The target is a bacterial KaiB domain-containing protein: MENVESYEPVQALASNDHWEFKLYVAGHTDRSIKAFENLKKVCEEYLREQYNIEVIDLLENPQIAKQDQIIALPTLVRKLPTPFKKIIGDLSNKEKILVGLEIHKVYTNQGGDQL

The starting binder is a nanobody, numbered sequentially along its chain: EVQLVESGGGVVQPGGSLRLSCAASGFTISTYVMYWYRQAAGIERELIASILGEIYTHYVDSVKGRFTISRDNSENTMYLQMNSLRAEDTGLYYCARRVGDDDDDDDDDGNRKYYWGQGTLVTVSS

Structure prediction before any mutation:
């Protein structure tokens, strides 16, 4: 189960809002690759072209771990919309990602496909 | 269906340059980590470069500084720019994408399953 430090309901935004993610990794490990691919698939399915993912390799920039308070890898941080949300792990549980990032098409709307 | 088609291989002198292309269809290239592998005669395929996200790349030491991986998402195409080529770079070059977490066709799970192209031959010779 991914660790989610902050959780606020947010409607999925169809047009004008922009989602910003930082994905912290430790090189090109299997977990890092999984985390990126899982995140990218969710973003393409639910956010389409309304997002950005920045990959930060803490093997190349270890000082960033302290600055950004990253204690485990891989870690995803949603920077926008505020407040920040943090998920630790390889992001293999799609429902936990959707709930943790507060994307509108979580759970109750899955059968109807409103997006 | 997922397809990968490599092109741009050829015969080149030592010190020369080539640019390989990998045209992808059946999926959006930007959604996946993409790889270049090469295979010299009688040797297992060797990973030489990968690209994660828009700008994060990794290279094996033998090609670092000489090869550059990139992609053009609007053309759904990945590239490998190869400079300062050496005889040891001779081989068949493949682009690859991982099959995915939940697909397993009884292939060896210890060796990751990939979609592969047919390869493009690079020969570096005087």

All structures and outcomes here come from computational predictions of the interface, not from measurements.

The first mutant carries p.Val33Phe in CDR1. The starting binder, our initial reference, has no reliable pose from which to read contacts. The mutant's predicted interaction loses strength. It too lacks a dependable pose, leaving the loss unexplained.

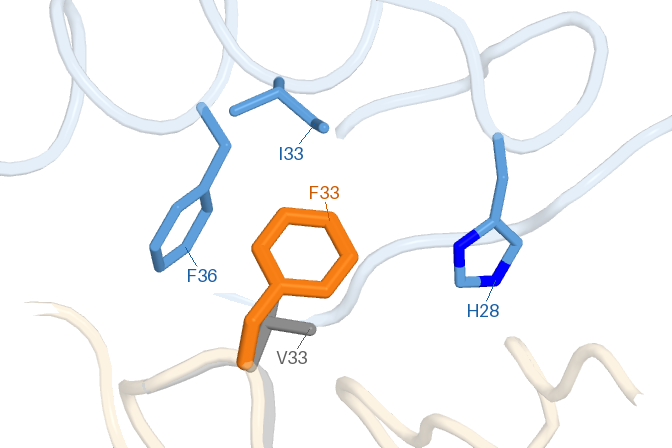
Mutation p.Val33Phe near target His28, Ile33 and Phe36, with the old binder laid onto the new pose (old side chain gray, new orange, target residues blue). Here and below, any dashes link polar atoms that lie close in one sampled model; only those that persist from model to model count as bonds in the text.

Adding p.Tyr56Phe, which removes a CDR2 hydroxyl with unknown partners, should make binding weaker. The pose remains too uncertain to show why.

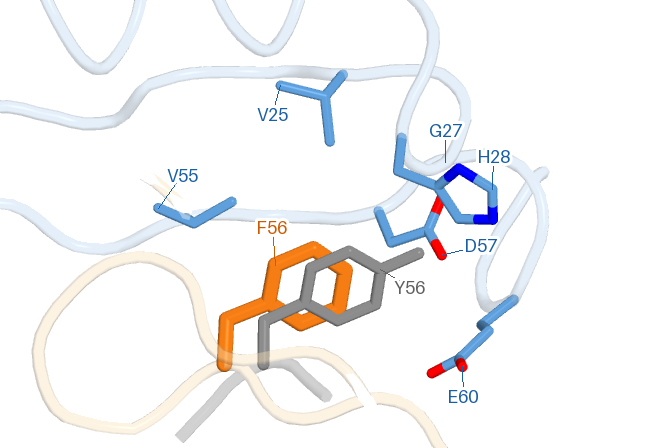
Mutation p.Tyr56Phe near target His28, Val55 and Asp57.

Next, p.Thr31Gly/p.Leu52Gln/p.Gly53Asp alters both loops, again without known contacts. Judged against the reference, the modelled hold is looser. No trustworthy pose emerges, and the starting binder is retained.

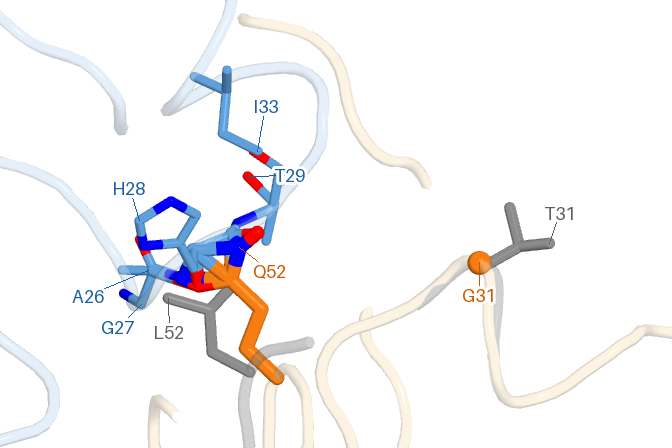
Mutations p.Thr31Gly/p.Leu52Gln near target His28 and Ile33, with the old binder superposed on the new pose.

Mutation p.Thr31Tyr puts an aromatic ring in place of the same threonine. The prediction is an improvement, and this mutant becomes the reference. A defined pose appears, with Tyr31 lying against target Lys40 and Glu44 and hydrogen-bonding to the latter. Added contact with this helix probably helps settle the binder.

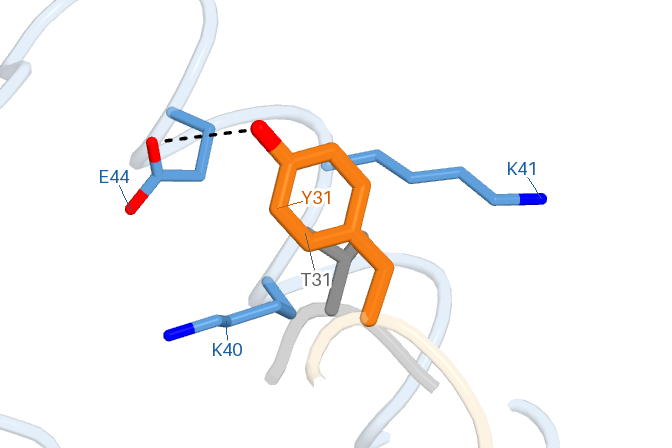
Mutation p.Thr31Tyr beside target Lys40, Lys41 and Glu44.

Consider p.Tyr56Ser/p.His58Lys/p.Asp106Gly. Binder Tyr56 touches target His28, Val55 and Asp57, hydrogen-bonding to the last; His58 rests on target His28, and Asp106 has no lasting partner. The combination is predicted to help binding and is carried forward. Ser56 hydrogen-bonds to target His28 through both backbone and side chain, while Lys58 forms salt bridges with target Asp57 and Glu60. Gly106 stays unengaged. Matching the acidic patch plausibly contributes, although no mutation is tested alone.

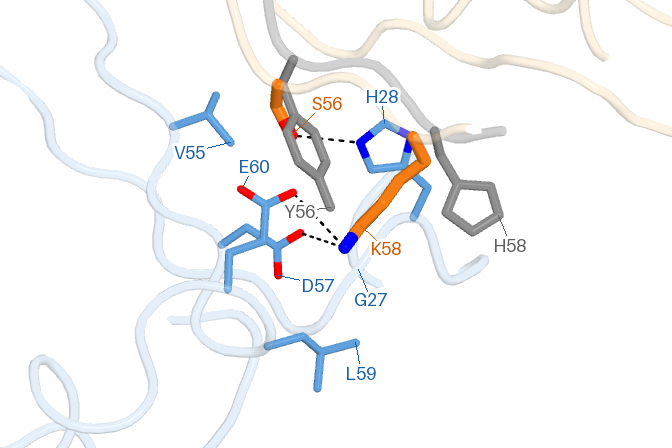
Mutations p.Tyr56Ser/p.His58Lys beside target His28, Val55, Asp57 and Glu60.

Mutation p.Tyr32Asn removes a ring that lies against target Glu37 and Lys41. When introduced, it impairs computed binding. Asn32 only grazes target Glu37, apparently too short to cover the same surface.

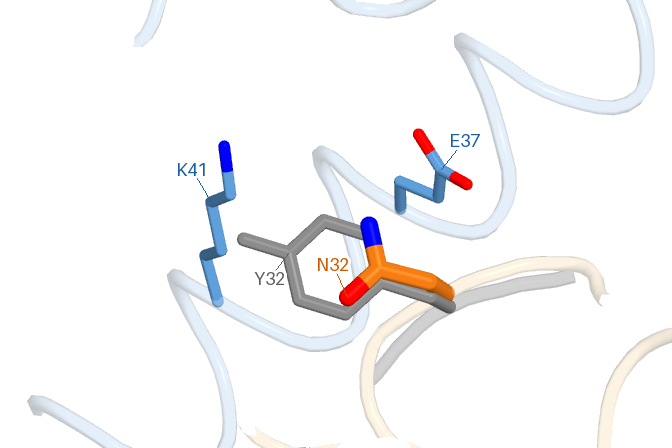
Mutation p.Tyr32Asn beside target Glu37 and Lys41.

Mutation p.Tyr31Val replaces the tyrosine that contacts target Lys40 and Glu44. The predicted interaction gains strength, giving a new reference. Val31 gives up the hydrogen bond and nestles against target Lys40 and Lys41. A compact nonpolar group may suit the lysines' hydrocarbon stems better than either bulky tyrosine or polar threonine.

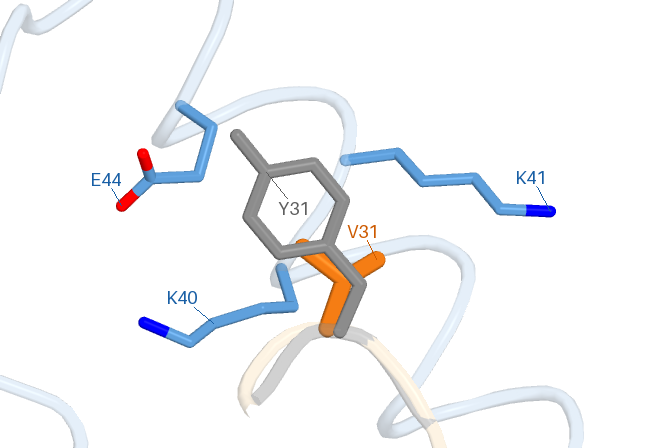
Mutation p.Tyr31Val beside target Lys40, Lys41 and Glu44.

The mutant p.Val31Ile/p.Ile51Thr/p.Leu52Tyr changes that valine along with Ile51, which brushes target His28, and Leu52, which sits against target His28, Ile33, Phe36 and Val55. These mutations should make binding weaker. Ile31 additionally reaches target Glu44, while Thr51 has no stable contact. Tyr52 hydrogen-bonds to the backbone of target Gly27 but leaves His28 and Ile33, and binder Ser56 loses its hydrogen bonds. These losses may outweigh new packing by binder Ile55.

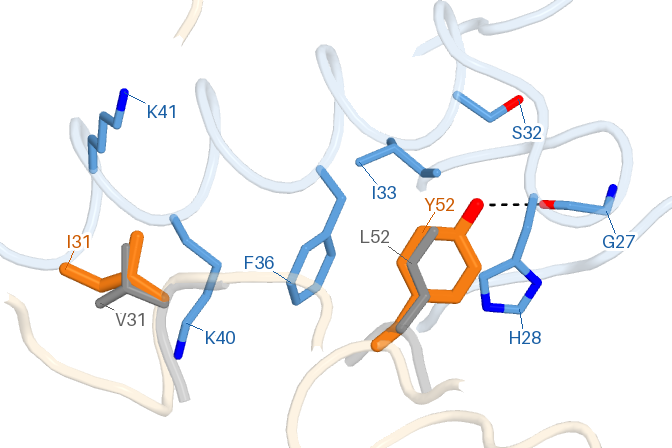
Mutations p.Val31Ile/p.Leu52Tyr near target Gly27, His28, Phe36 and Lys40.

In p.Ser30Glu/p.Leu52Phe/p.Gly53Ser, the leucine changes with two peripheral residues: both skim target Phe36, and Ser30 also target Lys40. Against the reference, the modelled hold is far looser. Glu30 pairs with target Lys40 but approaches the like-charged Glu44, and Ser53 is unengaged. Phe52 loses contact with target His28, and Ser56 again loses its hydrogen bonds, suggesting that a ring at position 52 may unsettle CDR2.

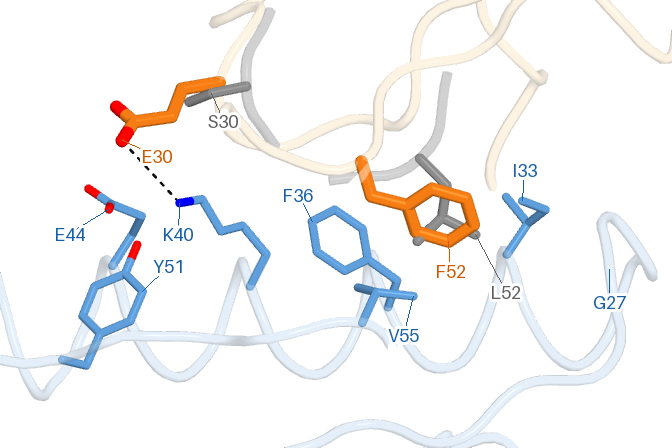
Mutations p.Ser30Glu/p.Leu52Phe near target Ile33, Phe36, Lys40 and Glu44.

The pair p.Gly100Asp/p.Asp104Tyr alters two CDR3 residues with no persistent target contacts. The computed result is an improvement, and both mutations join the reference. Asp100 forms a salt bridge with target Lys41, despite the nearby acidic Glu37, while Tyr104 remains unengaged. The bridge is a likely contributor, though the two effects are not separated.

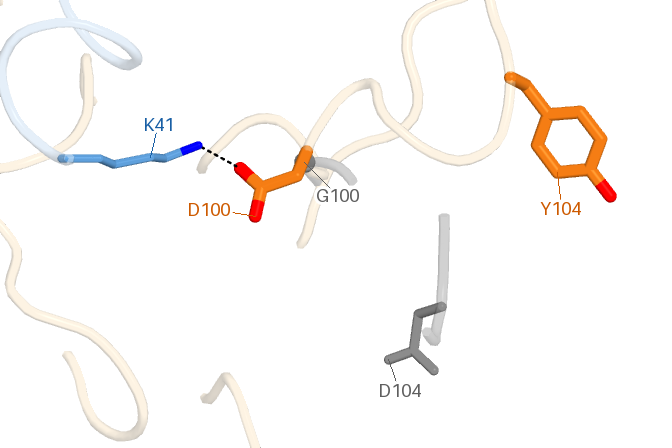
Mutations p.Gly100Asp/p.Asp104Tyr with target Lys41.

Now take p.Val31Ile/p.Tyr35Pro/p.Ser50Tyr. Val31 contacts target Lys40 and Lys41, Tyr35 grazes target Ile33, and Ser50 hydrogen-bonds to target His28. The combination is expected to hurt binding greatly. Ile31 keeps both lysines, Pro35 disengages, and Tyr50 bonds to the backbone of target His28. The pose shifts, drawing Leu52 off target His28 and Ile33. Crowding by tyrosine or backbone strain from proline could be responsible.

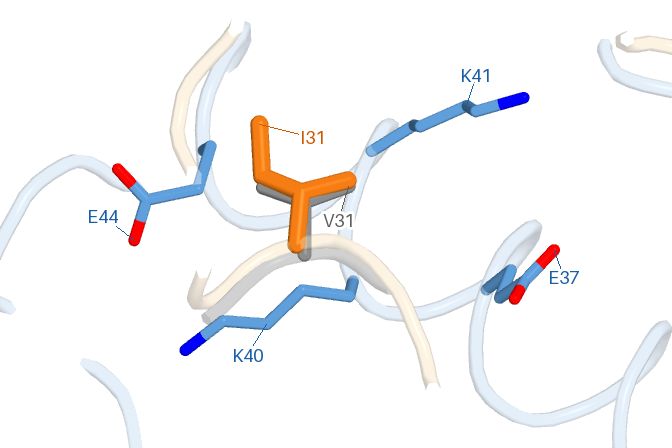
Mutation p.Val31Ile beside target Glu37, Lys40, Lys41 and Glu44.

The mutant p.Val33Ala/p.Arg98Pro replaces two residues resting on target Ile33. Val33 also makes a backbone hydrogen bond to target Glu37, and Arg98 a salt bridge to target Asp30. When introduced, the pair severely impairs predicted binding. Ala33 retains only the packing, and Pro98 merely brushes target Glu37. The lost bridge and a constrained CDR3 backbone are plausible causes.

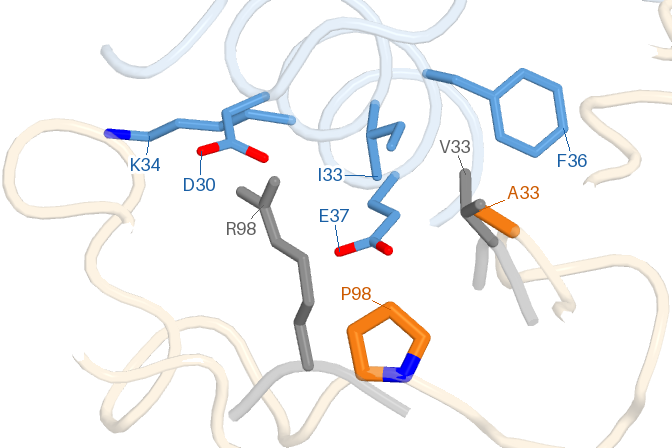
Mutations p.Val33Ala/p.Arg98Pro near target Asp30, Ile33 and Glu37.

Mutation p.Ser30Asp adds charge where serine lightly touches target Phe36 and Lys40. The modelled interaction keeps about the strength of the reference, which is retained. Asp30 forms a salt bridge with target Lys40, but the cost of shedding water may cancel its benefit.

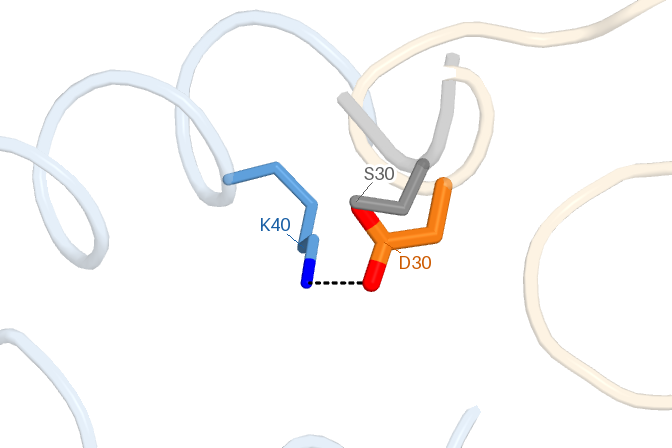
Mutation p.Ser30Asp beside target Lys40.

Mutation p.Leu52Gln places an amide where leucine meets target His28, Ile33, Phe36 and Val55. Adding it should make binding far weaker. The binder can no longer be placed reliably, suggesting that this largely hydrophobic patch needs a nonpolar partner.

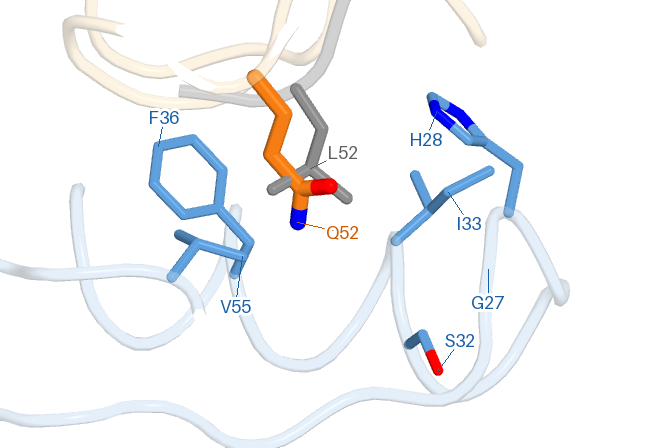
Mutation p.Leu52Gln near target His28, Ile33, Phe36 and Val55.

Next door, p.Ile51Asp replaces a residue in only glancing contact with target His28. The predicted hold is neither clearly firmer nor looser, so the reference stands. Asp51 finds no regular partner. Extra packing by binder Val31, Val33 and Ile55 may offset contacts lost by Leu52, Ser56 and Arg98.

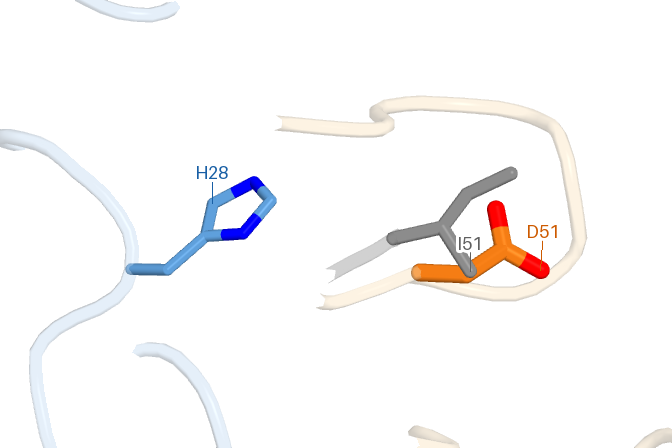
Mutation p.Ile51Asp with target His28.

The pair p.Leu52Ile/p.Ser56Thr introduces branching near the backbone at the hydrophobic patch and at a hydrogen-bonding partner of target His28. The prediction is a regression from the reference. Ile52 misses target Ile33, while Thr56 touches target Val55 but keeps only the backbone bond to His28. Either change of shape could spoil the fit.

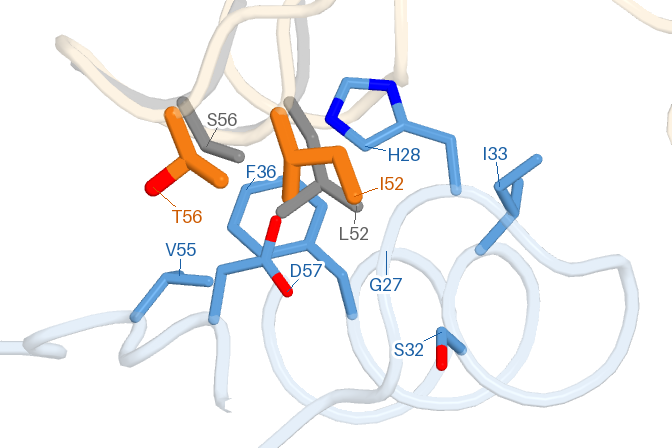
Mutations p.Leu52Ile/p.Ser56Thr near target His28, Ile33, Phe36 and Val55.

Turn to p.Val33Ala/p.Ser56Thr/p.Asp101Ser. Val33 contacts target Ile33 and Glu37, Ser56 bonds to target His28, and Asp101 forms a salt bridge with target Lys34. The set is predicted to hurt binding greatly. Ala33 keeps both contacts, but Thr56 switches to the backbone of target Val55, and Ser101 scarcely reaches target Lys34. Losing the bridge and the histidine bonds together may explain the drop.

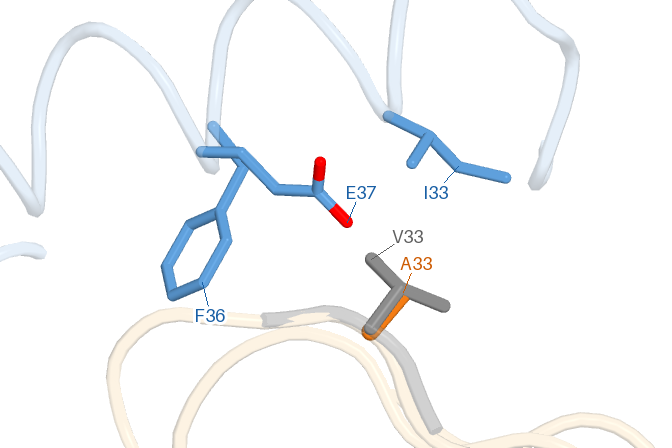
Mutation p.Val33Ala beside target Ile33, Phe36 and Glu37.

In p.Ser50Tyr/p.Arg112Ser, the outgoing serine hydrogen-bonds to target His28, and the arginine pairs with target Asp30 close to the like-charged Lys34. These mutations sharply impair computed binding. Tyr50 leans on target His28 without bonding, Ser112 disengages, and binder Leu52 and Ser56 lose contacts. As in the earlier mutant with Tyr50, bulk may displace CDR2, here compounded by a missing salt bridge.

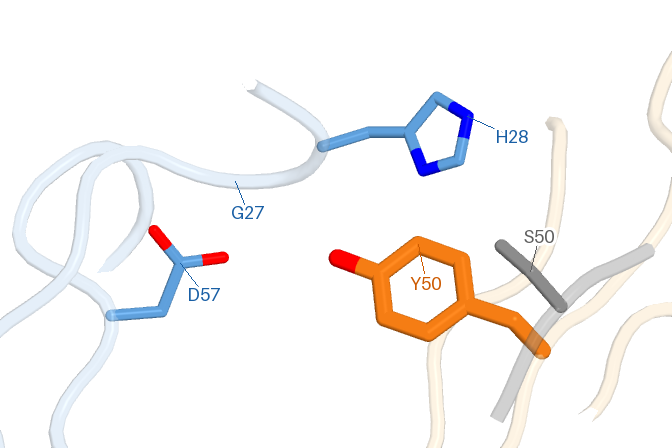
Mutation p.Ser50Tyr near target Gly27, His28 and Asp57.

The best design, predicted to bind far better than the start and with a confidently modelled interface, carries p.Thr31Val/p.Tyr56Ser/p.His58Lys/p.Gly100Asp/p.Asp104Tyr/p.Asp106Gly: EVQLVESGGGVVQPGGSLRLSCAASGFTISVYVMYWYRQAAGIERELIASILGEISTKYVDSVKGRFTISRDNSENTMYLQMNSLRAEDTGLYYCARRVDDDDYDGDDDGNRKYYWGQGTLVTVSS

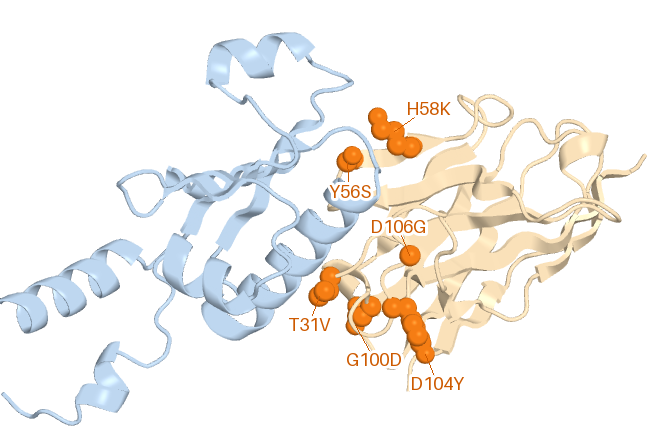
The final complex, with the target pale blue, the binder pale orange and side chains that differ from the start as orange spheres.

The predictions favor a binder with a closely fitted nonpolar center. Leucine at binder position 52 covers target His28, Ile33, Phe36 and Val55, while small serines at 50 and 56 hydrogen-bond to that histidine. In CDR1, compact Val31, aromatic Tyr32 and Val33 line the target helix from Ile33 to Lys41.

Around this center, they favor complementary charges: binder Lys58 for target Asp57 and Glu60, Arg98 and Arg112 for target Asp30, Asp100 for target Lys41, and Asp101 for target Lys34. These pairs and the serines are supported by combined mutations, so their individual worth is less certain than that of Val31, Tyr32 and Leu52.

The models argue against a polar residue at binder position 52 or a shortened one at 32. More tentatively, they disfavor rings at 50 or 52, threonine at 56, proline at 35 or 98, and removal of the CDR3 salt bridges. An extra bridge at the rim, as at binder position 30, brings no clear predicted gain.